Designing a minibinder for an L7ae-like protein

The target is the 50S ribosomal protein L7ae-like protein from Bacillota.

Target sequence: MKEMVTMHRLQEGSKIVGTKQTLRALERNQVEVLFVAEDANKRLLAKLTEMAEANHIAIVYVKTMEELGKACNVKVKAATAALIVNNSFSGGEKNANY

Starting binder: SELERIARILEEAYRYRPSAEFISAASQFSKSQIRRAISVFKKQGRRPELIEALEDFLEDFSPEND

The predicted pose of the binder on its target:
Amino acid sequence: MKEMVTMHRLQEGSKIVGTKQTLRALERNQVEVLFVAEDANKRLLAKLTEMAEANHIAIVYVKTMEELGKACNVKVKAATAALIVNNSFSGGEKNANY
Amino acid sequence: SELERIARILEEAYRYRPSAEFISAASQFSKSQIRRAISVFKKQGRRPELIEALEDFLEDFSPEND
Repeated sequence: MKEMVTMHRLQEGSKIVGTKQTLRALERNQVEVLFVAEDANKRLLAKLTEMAEANHIAIVYVKTMEELGKACNVKVKAATAALIVNNSFSGGEKNANY
Repeated sequence: SELERIARILEEAYRYRPSAEFISAASQFSKSQIRRAISVFKKQGRRPELIEALEDFLEDFSPEND
């Protein structure tokens, strides 16, 4: 399943953890995949999922904040996390993806 | 000093963005210690992205040690 393969990528590097940081990355068009814990606050998640859908970003749902935090290798529960696209690493504008 | 050590640890864990390593490092310090580290960076007038990341950490995660 692509969800399980995508969860594995959370361990490998280019990721952020935390709702405020994920929201900032979404606003900057830096998110490749959004991860959302199903037991987190739904009102908060609705804003993030609406932005992800508007930007055609895949959303992966994880059952609990504990599971998402563990997948990210952090010692706290995480409501959201995101895989970051590398093409903005040097601060240049990425190739247009129409 | 202990505060200078904490600030250095947070700064090194941050590097250029709030990675999982940064979150794990920050979660080991109390809310009070994080606030004091923020004050150090603000007084120095540097690393505004680090300051933002620490403020976001306090909002998104509740350090359990104070």

Every structure and binding effect described here comes from computation, not from measurement.

1. Q: The starting design, our running best, has no reliable docking position, so its contacts are unknown. What do S27Y in its second helix and E59V in its fourth do? A: Predicted binding is weaker, and both are dropped. The mutant cannot be placed reliably either, so contacts offer no explanation.

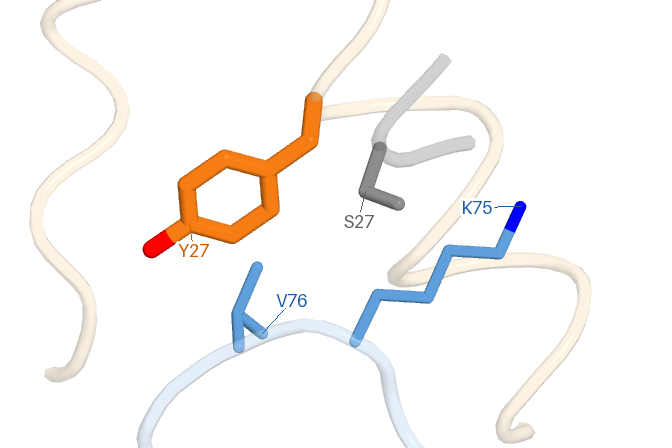
S27Y near target K75 and V76, with the old side chain gray, the new one orange and target residues blue. The close-ups each come from a single predicted structure, whose polar contacts are dashed; some don't hold up in repeat predictions, and the text doesn't count them.

2. Q: Y14, in the binder's first helix, has no known partner. Does removing its hydroxyl with Y14F matter? A: Predicted binding is about the same. The docking remains uncertain, and we keep the starting design.

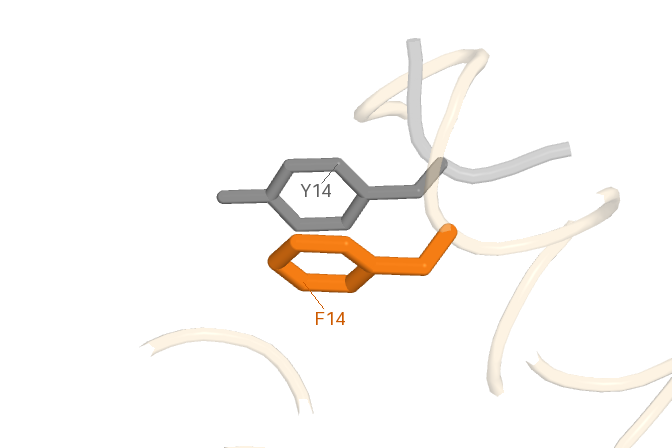
Y14F, with no target residue close enough to draw.

3. Q: What about S24N, which replaces a second-helix serine whose contacts are likewise unknown? A: Predicted binding is stronger, making this the running best. The binder now docks convincingly, with N24 lying against target V74 and K75 and hydrogen-bonding to the backbone of N73 and K75. The amide probably reaches backbone groups that serine is too short to engage.

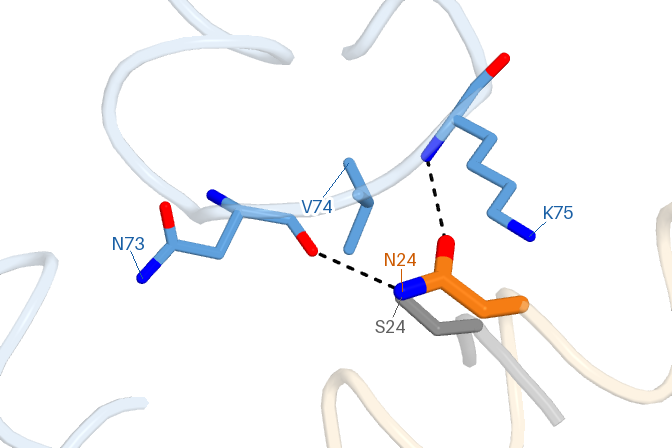
S24N with target N73, V74 and K75.

4. Q: Binder E59 rests against target K20, while loop residue E64 has no lasting partner. How do E59P and E64D fare together? A: They weaken predicted binding and are discarded. The docking becomes uncertain again. Proline lacks the backbone NH that a helix needs, making it the likelier cause, though it is not tested alone.

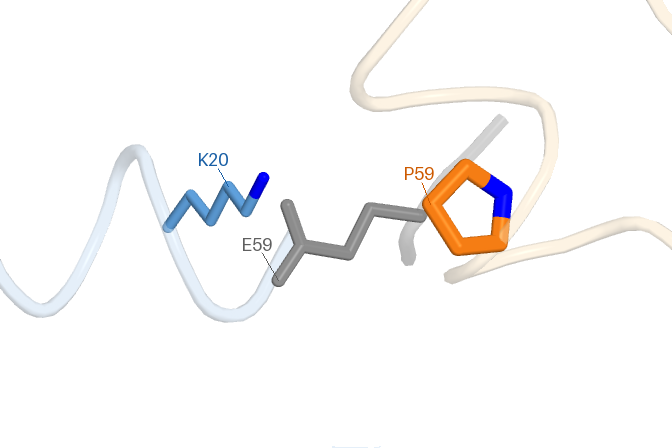
E59P with target K20.

5. Q: Binder A20 grazes target K15, C72, N73 and V74; E59 meets K20; and F61 nestles against V17, G18, V76, K77 and A78. What follows from A20E, E59P and F61L? A: Weaker predicted binding, so none is kept. No dependable arrangement emerges. A crowded glutamate, a disrupted helix or the loss of the aromatic ring could each be responsible.

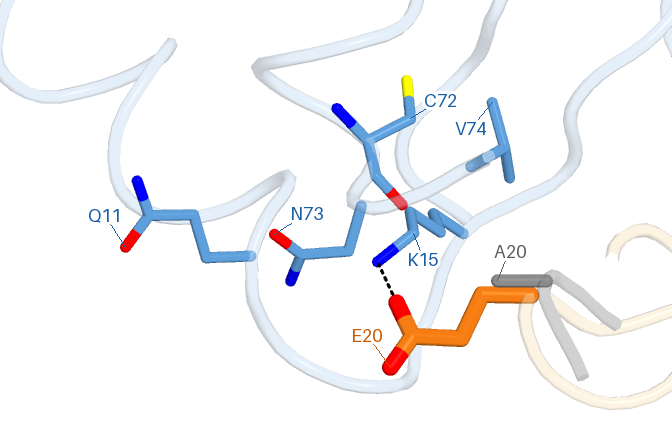
A20E with target Q11, K15, C72, N73 and V74.

6. Q: S19, in the binder's second helix, makes no consistent contact. What happens with S19Q? A: Predicted binding strengthens, and Q19 joins the running best. It lies along target I16 and V17, hydrogen-bonding to the V17 backbone and to Q21; binder Y14 also gains contact with K94. The longer polar side chain appears to bridge a gap to the target's strand.

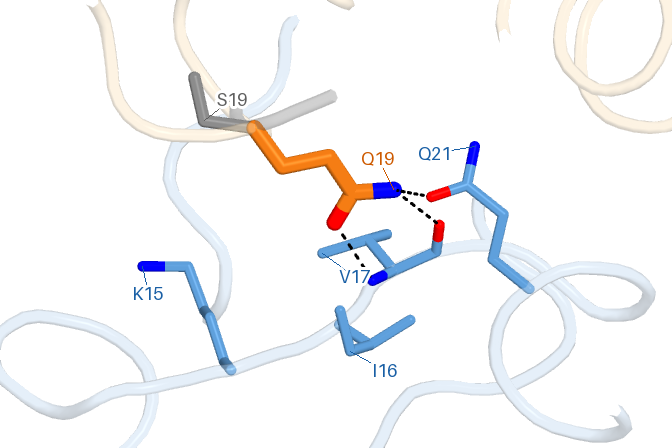
S19Q with target K15, I16, V17 and Q21.

7. Q: Binder Y14 leans on target K94, E49 brushes it, and E59 now forms a salt bridge with K20. Where do Y14F, E49K and E59T take us? A: To stronger predicted binding, and all three carry forward. F14 and K49 have no regular partner at this stage, while T59 still touches K20 without the salt bridge. The contacts do not explain the gain, and no single substitution can claim it.

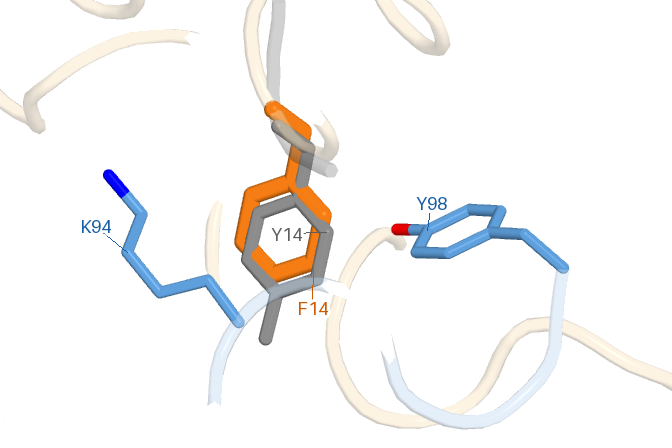
Y14F with target K94 and Y98.

8. Q: Binder loop residue R17 has no stable partner, Q19 bonds to target V17 and Q21, and N24 bonds to the N73 and K75 backbone. What if we combine R17D, Q19N and N24Q? A: The mutant is weaker in predicted binding and is set aside. N19 preserves the glutamine's contacts and D17 makes none, but Q24 loses the bond to N73. That loss may matter, as may the charge reversal at 17.

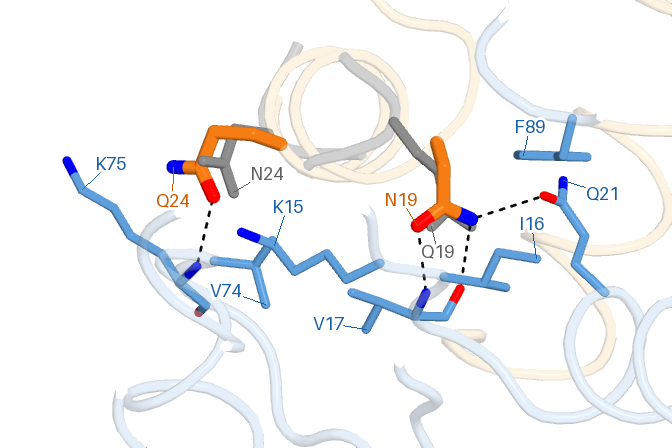
Q19N and N24Q with target residues including I16, V17, Q21, V74 and K75.

9. Q: How does R17I do alone, given that the arginine has no steady hold on the target? A: Predicted binding is much weaker, so R17 stays. I17 finds no lasting partner either, leaving contacts uninformative. Isoleucine branches close to the backbone and may distort the loop leading into the second helix.

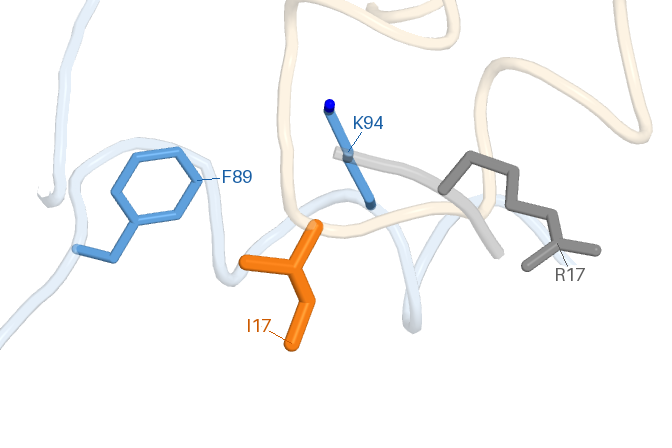
R17I with target F89 and K94, the old binder laid onto the new pose.

10. Q: And R17M, at that same loop position? A: Predicted binding hardly changes, and the running best stands. M17 also lacks steady contact. The positive charge seems dispensable: a long, flexible side chain may suit this loop better than isoleucine or aspartate.

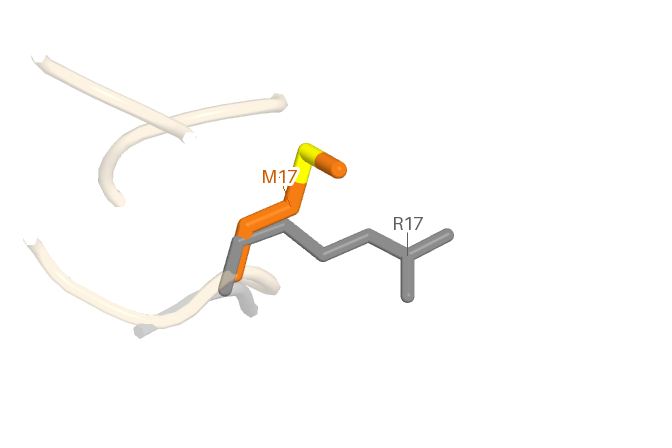
R17M, with no target residue near enough to show.

11. Q: E11 and R15, in the binder's first helix, lie against target Y98, and A20 skims K15, C72, N73 and V74. What comes of E11N, R15S and A20V? A: Predicted binding is essentially level, so none is adopted. N11 and S15 let go of Y98, while V20 settles against N73 and V74. Either these contacts matter little or the gains and losses cancel.

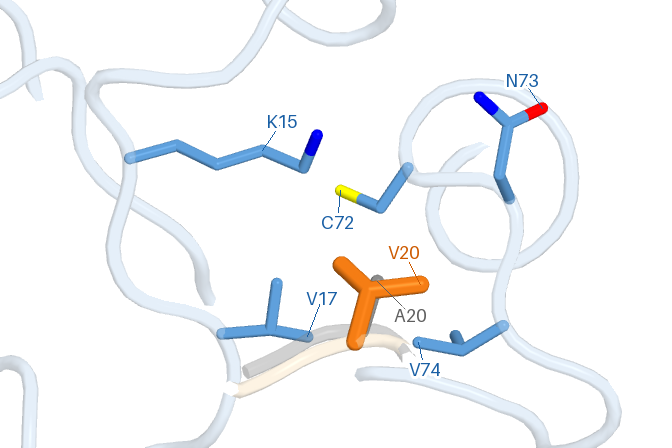
A20V with target K15, V17, C72, N73 and V74.

12. Q: Binder loop residue R46 just reaches target N97, and L50, in the fourth helix, has no regular partner. Do R46Q and L50M make a difference? A: No appreciable difference in predicted binding, and we keep neither. Neither new side chain holds on to the target, suggesting that the glancing N97 contact contributes little.

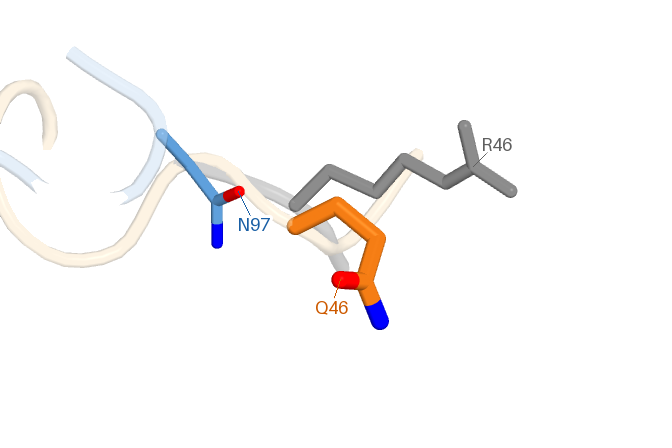
R46Q with target N97.

13. Q: With binder R17 lacking a partner and R46 only brushing target N97, what do R17D and R46L do? A: Predicted binding becomes far weaker, and both are rejected. Neither newcomer makes steady contact, and binder Q19 no longer rests against target V17. D17 also appears in mutant 8 and might shift the neighboring helix, but L46 could share the blame.

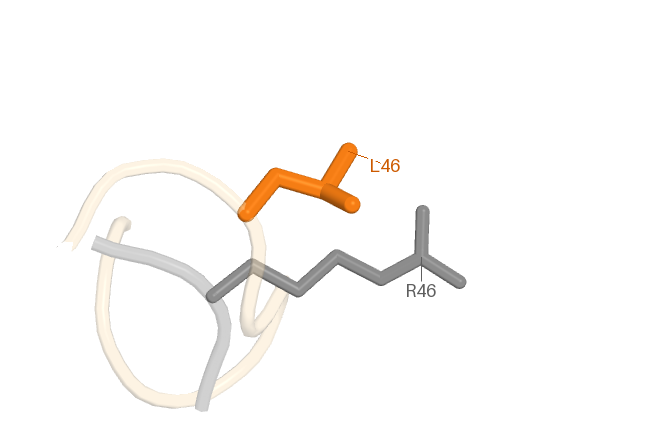
R46L, with no target residue within drawing range.

14. Q: Binder Y16 in the first helix and P18 in the following loop have no fixed partners, while S27 lightly touches target K75 and V76. What is the effect of Y16L, P18W and S27M? A: Much weaker predicted binding, so the running best is unchanged. W18 reaches target G13, M27 meets V76 and L16 has no partner, but binder I23 loses contact with V17. Reshaping the loop region or adding bulk may displace the second helix.

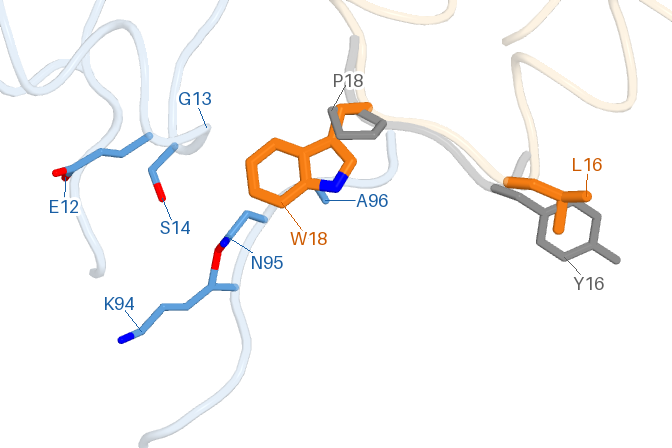
P18W and Y16L with target E12, G13, S14, K94, N95 and A96.

15. Q: Binder E11 sits against target Y98, and D66, at the end of the chain, has no consistent contact. What about E11R with D66Q? A: Predicted binding is stronger, and both enter the running best. R11 retains the Y98 contact. Q66 tucks against target M65 and K77, hydrogen-bonds to the K77 backbone, and pairs its own backbone with that of N41. Anchoring the tail plausibly helps, although R11 may contribute too.

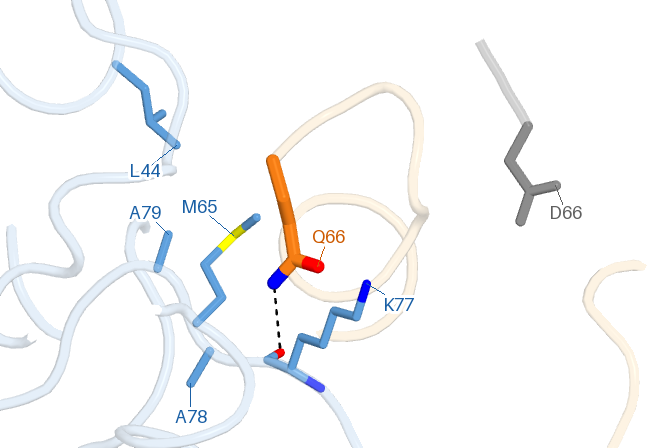
D66Q with target L44, M65, K77, A78 and A79, the old binder laid onto the new pose.

16. Q: D60, in the binder's fourth helix, lies against target G18, T19 and K20, hydrogen-bonding to the backbone of the last two. What does D60N do? A: It makes predicted binding weaker, so D60 stays. N60 keeps those backbone bonds and adds one to Q21, but binder Q19 loses its bond to Q21 and Q66 its bond to N41. Aspartate's negative charge probably better suits the start of this target helix, where backbone NH groups are exposed.

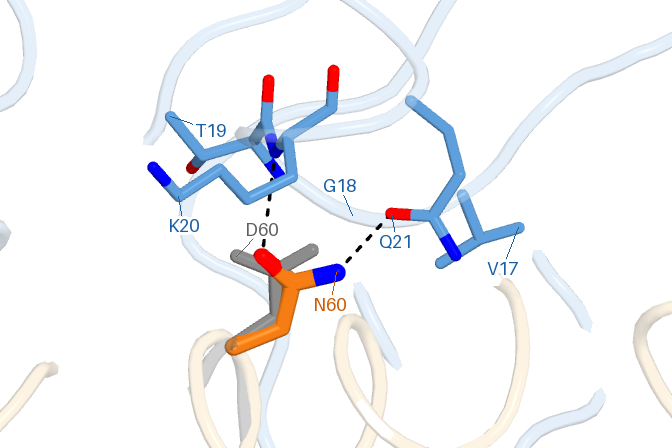
D60N with target V17, G18, T19, K20 and Q21.

17. Q: Binder R15 now both touches and hydrogen-bonds to target Y98. How does R15M compare? A: Predicted binding stays about where it was, and R15 is retained. M15 leaves Y98, and binder D56 loses contact with Q21. As mutant 11 also suggests, this arginine seems inessential.

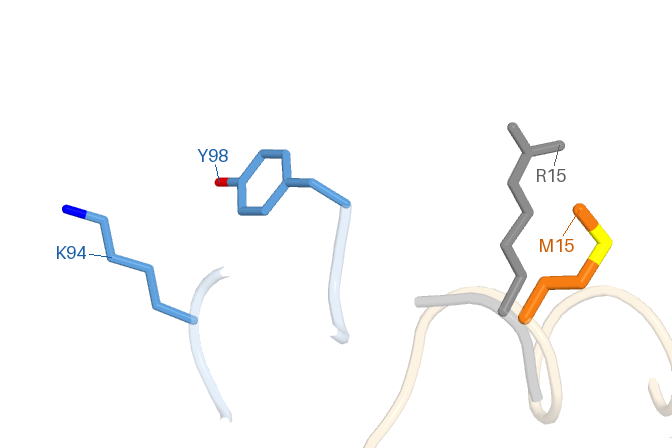
R15M with target K94 and Y98.

18. Q: Binder Y16 grazes target K94, while Q66 engages N41, M65 and K77. What happens with Y16K and Q66A? A: Predicted binding is far weaker, and both are dropped. Neither new residue holds a contact; binder Q19 also leaves target I16, and binder E52 loses its salt bridge to target R24. Releasing the tail is a plausible cause, but Y16, also replaced in mutant 14, may support the binder's fold.

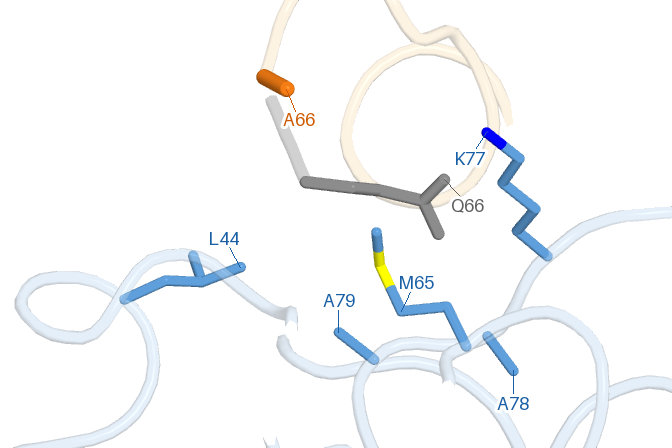
Q66A with target L44, M65, K77, A78 and A79.

The best design overall is mutant 15, carrying E11R, Y14F, S19Q, S24N, E49K, E59T and D66Q. Its modelled interface is confident, and its predicted binding is far stronger than at the start.

Final binder: SELERIARILREAFRYRPQAEFINAASQFSKSQIRRAISVFKKQGRRPKLIEALEDFLTDFSPENQ

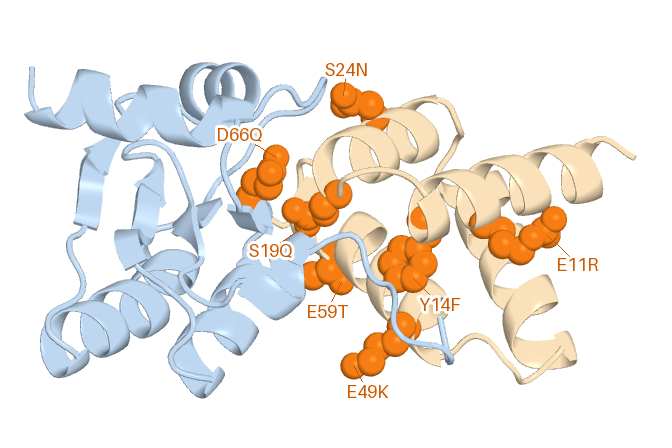
The final complex, with the target pale blue, the binder pale orange and side chains that differ from the start as orange spheres.

What does this target want? The predictions favor polar side chains that reach its exposed backbone: binder Q19 for target V17, N24 for N73 and K75, and negatively charged D60 for T19 and K20. Each is supported by a single substitution. Q66 at target N41 and K77 also looks useful, though it is never changed alone.

Around these, the model places hydrophobic binder I23 against target V17 and V74, and aromatic F61 against V17, V76, K77 and A78. Acidic binder E52 and D56 pair with target R24. Binder R11, F14, R15, R47 and K49 gather around target Y98, though R15 appears replaceable.

The predictions argue against isoleucine at binder position 17 and against neutralizing D60 with asparagine. On the less certain evidence of combined substitutions, they also disfavor aspartate at 17, proline at 59, bulky residues at 27, and replacing Y16 or P18. Even positions that hardly touch the target can strongly affect predicted binding.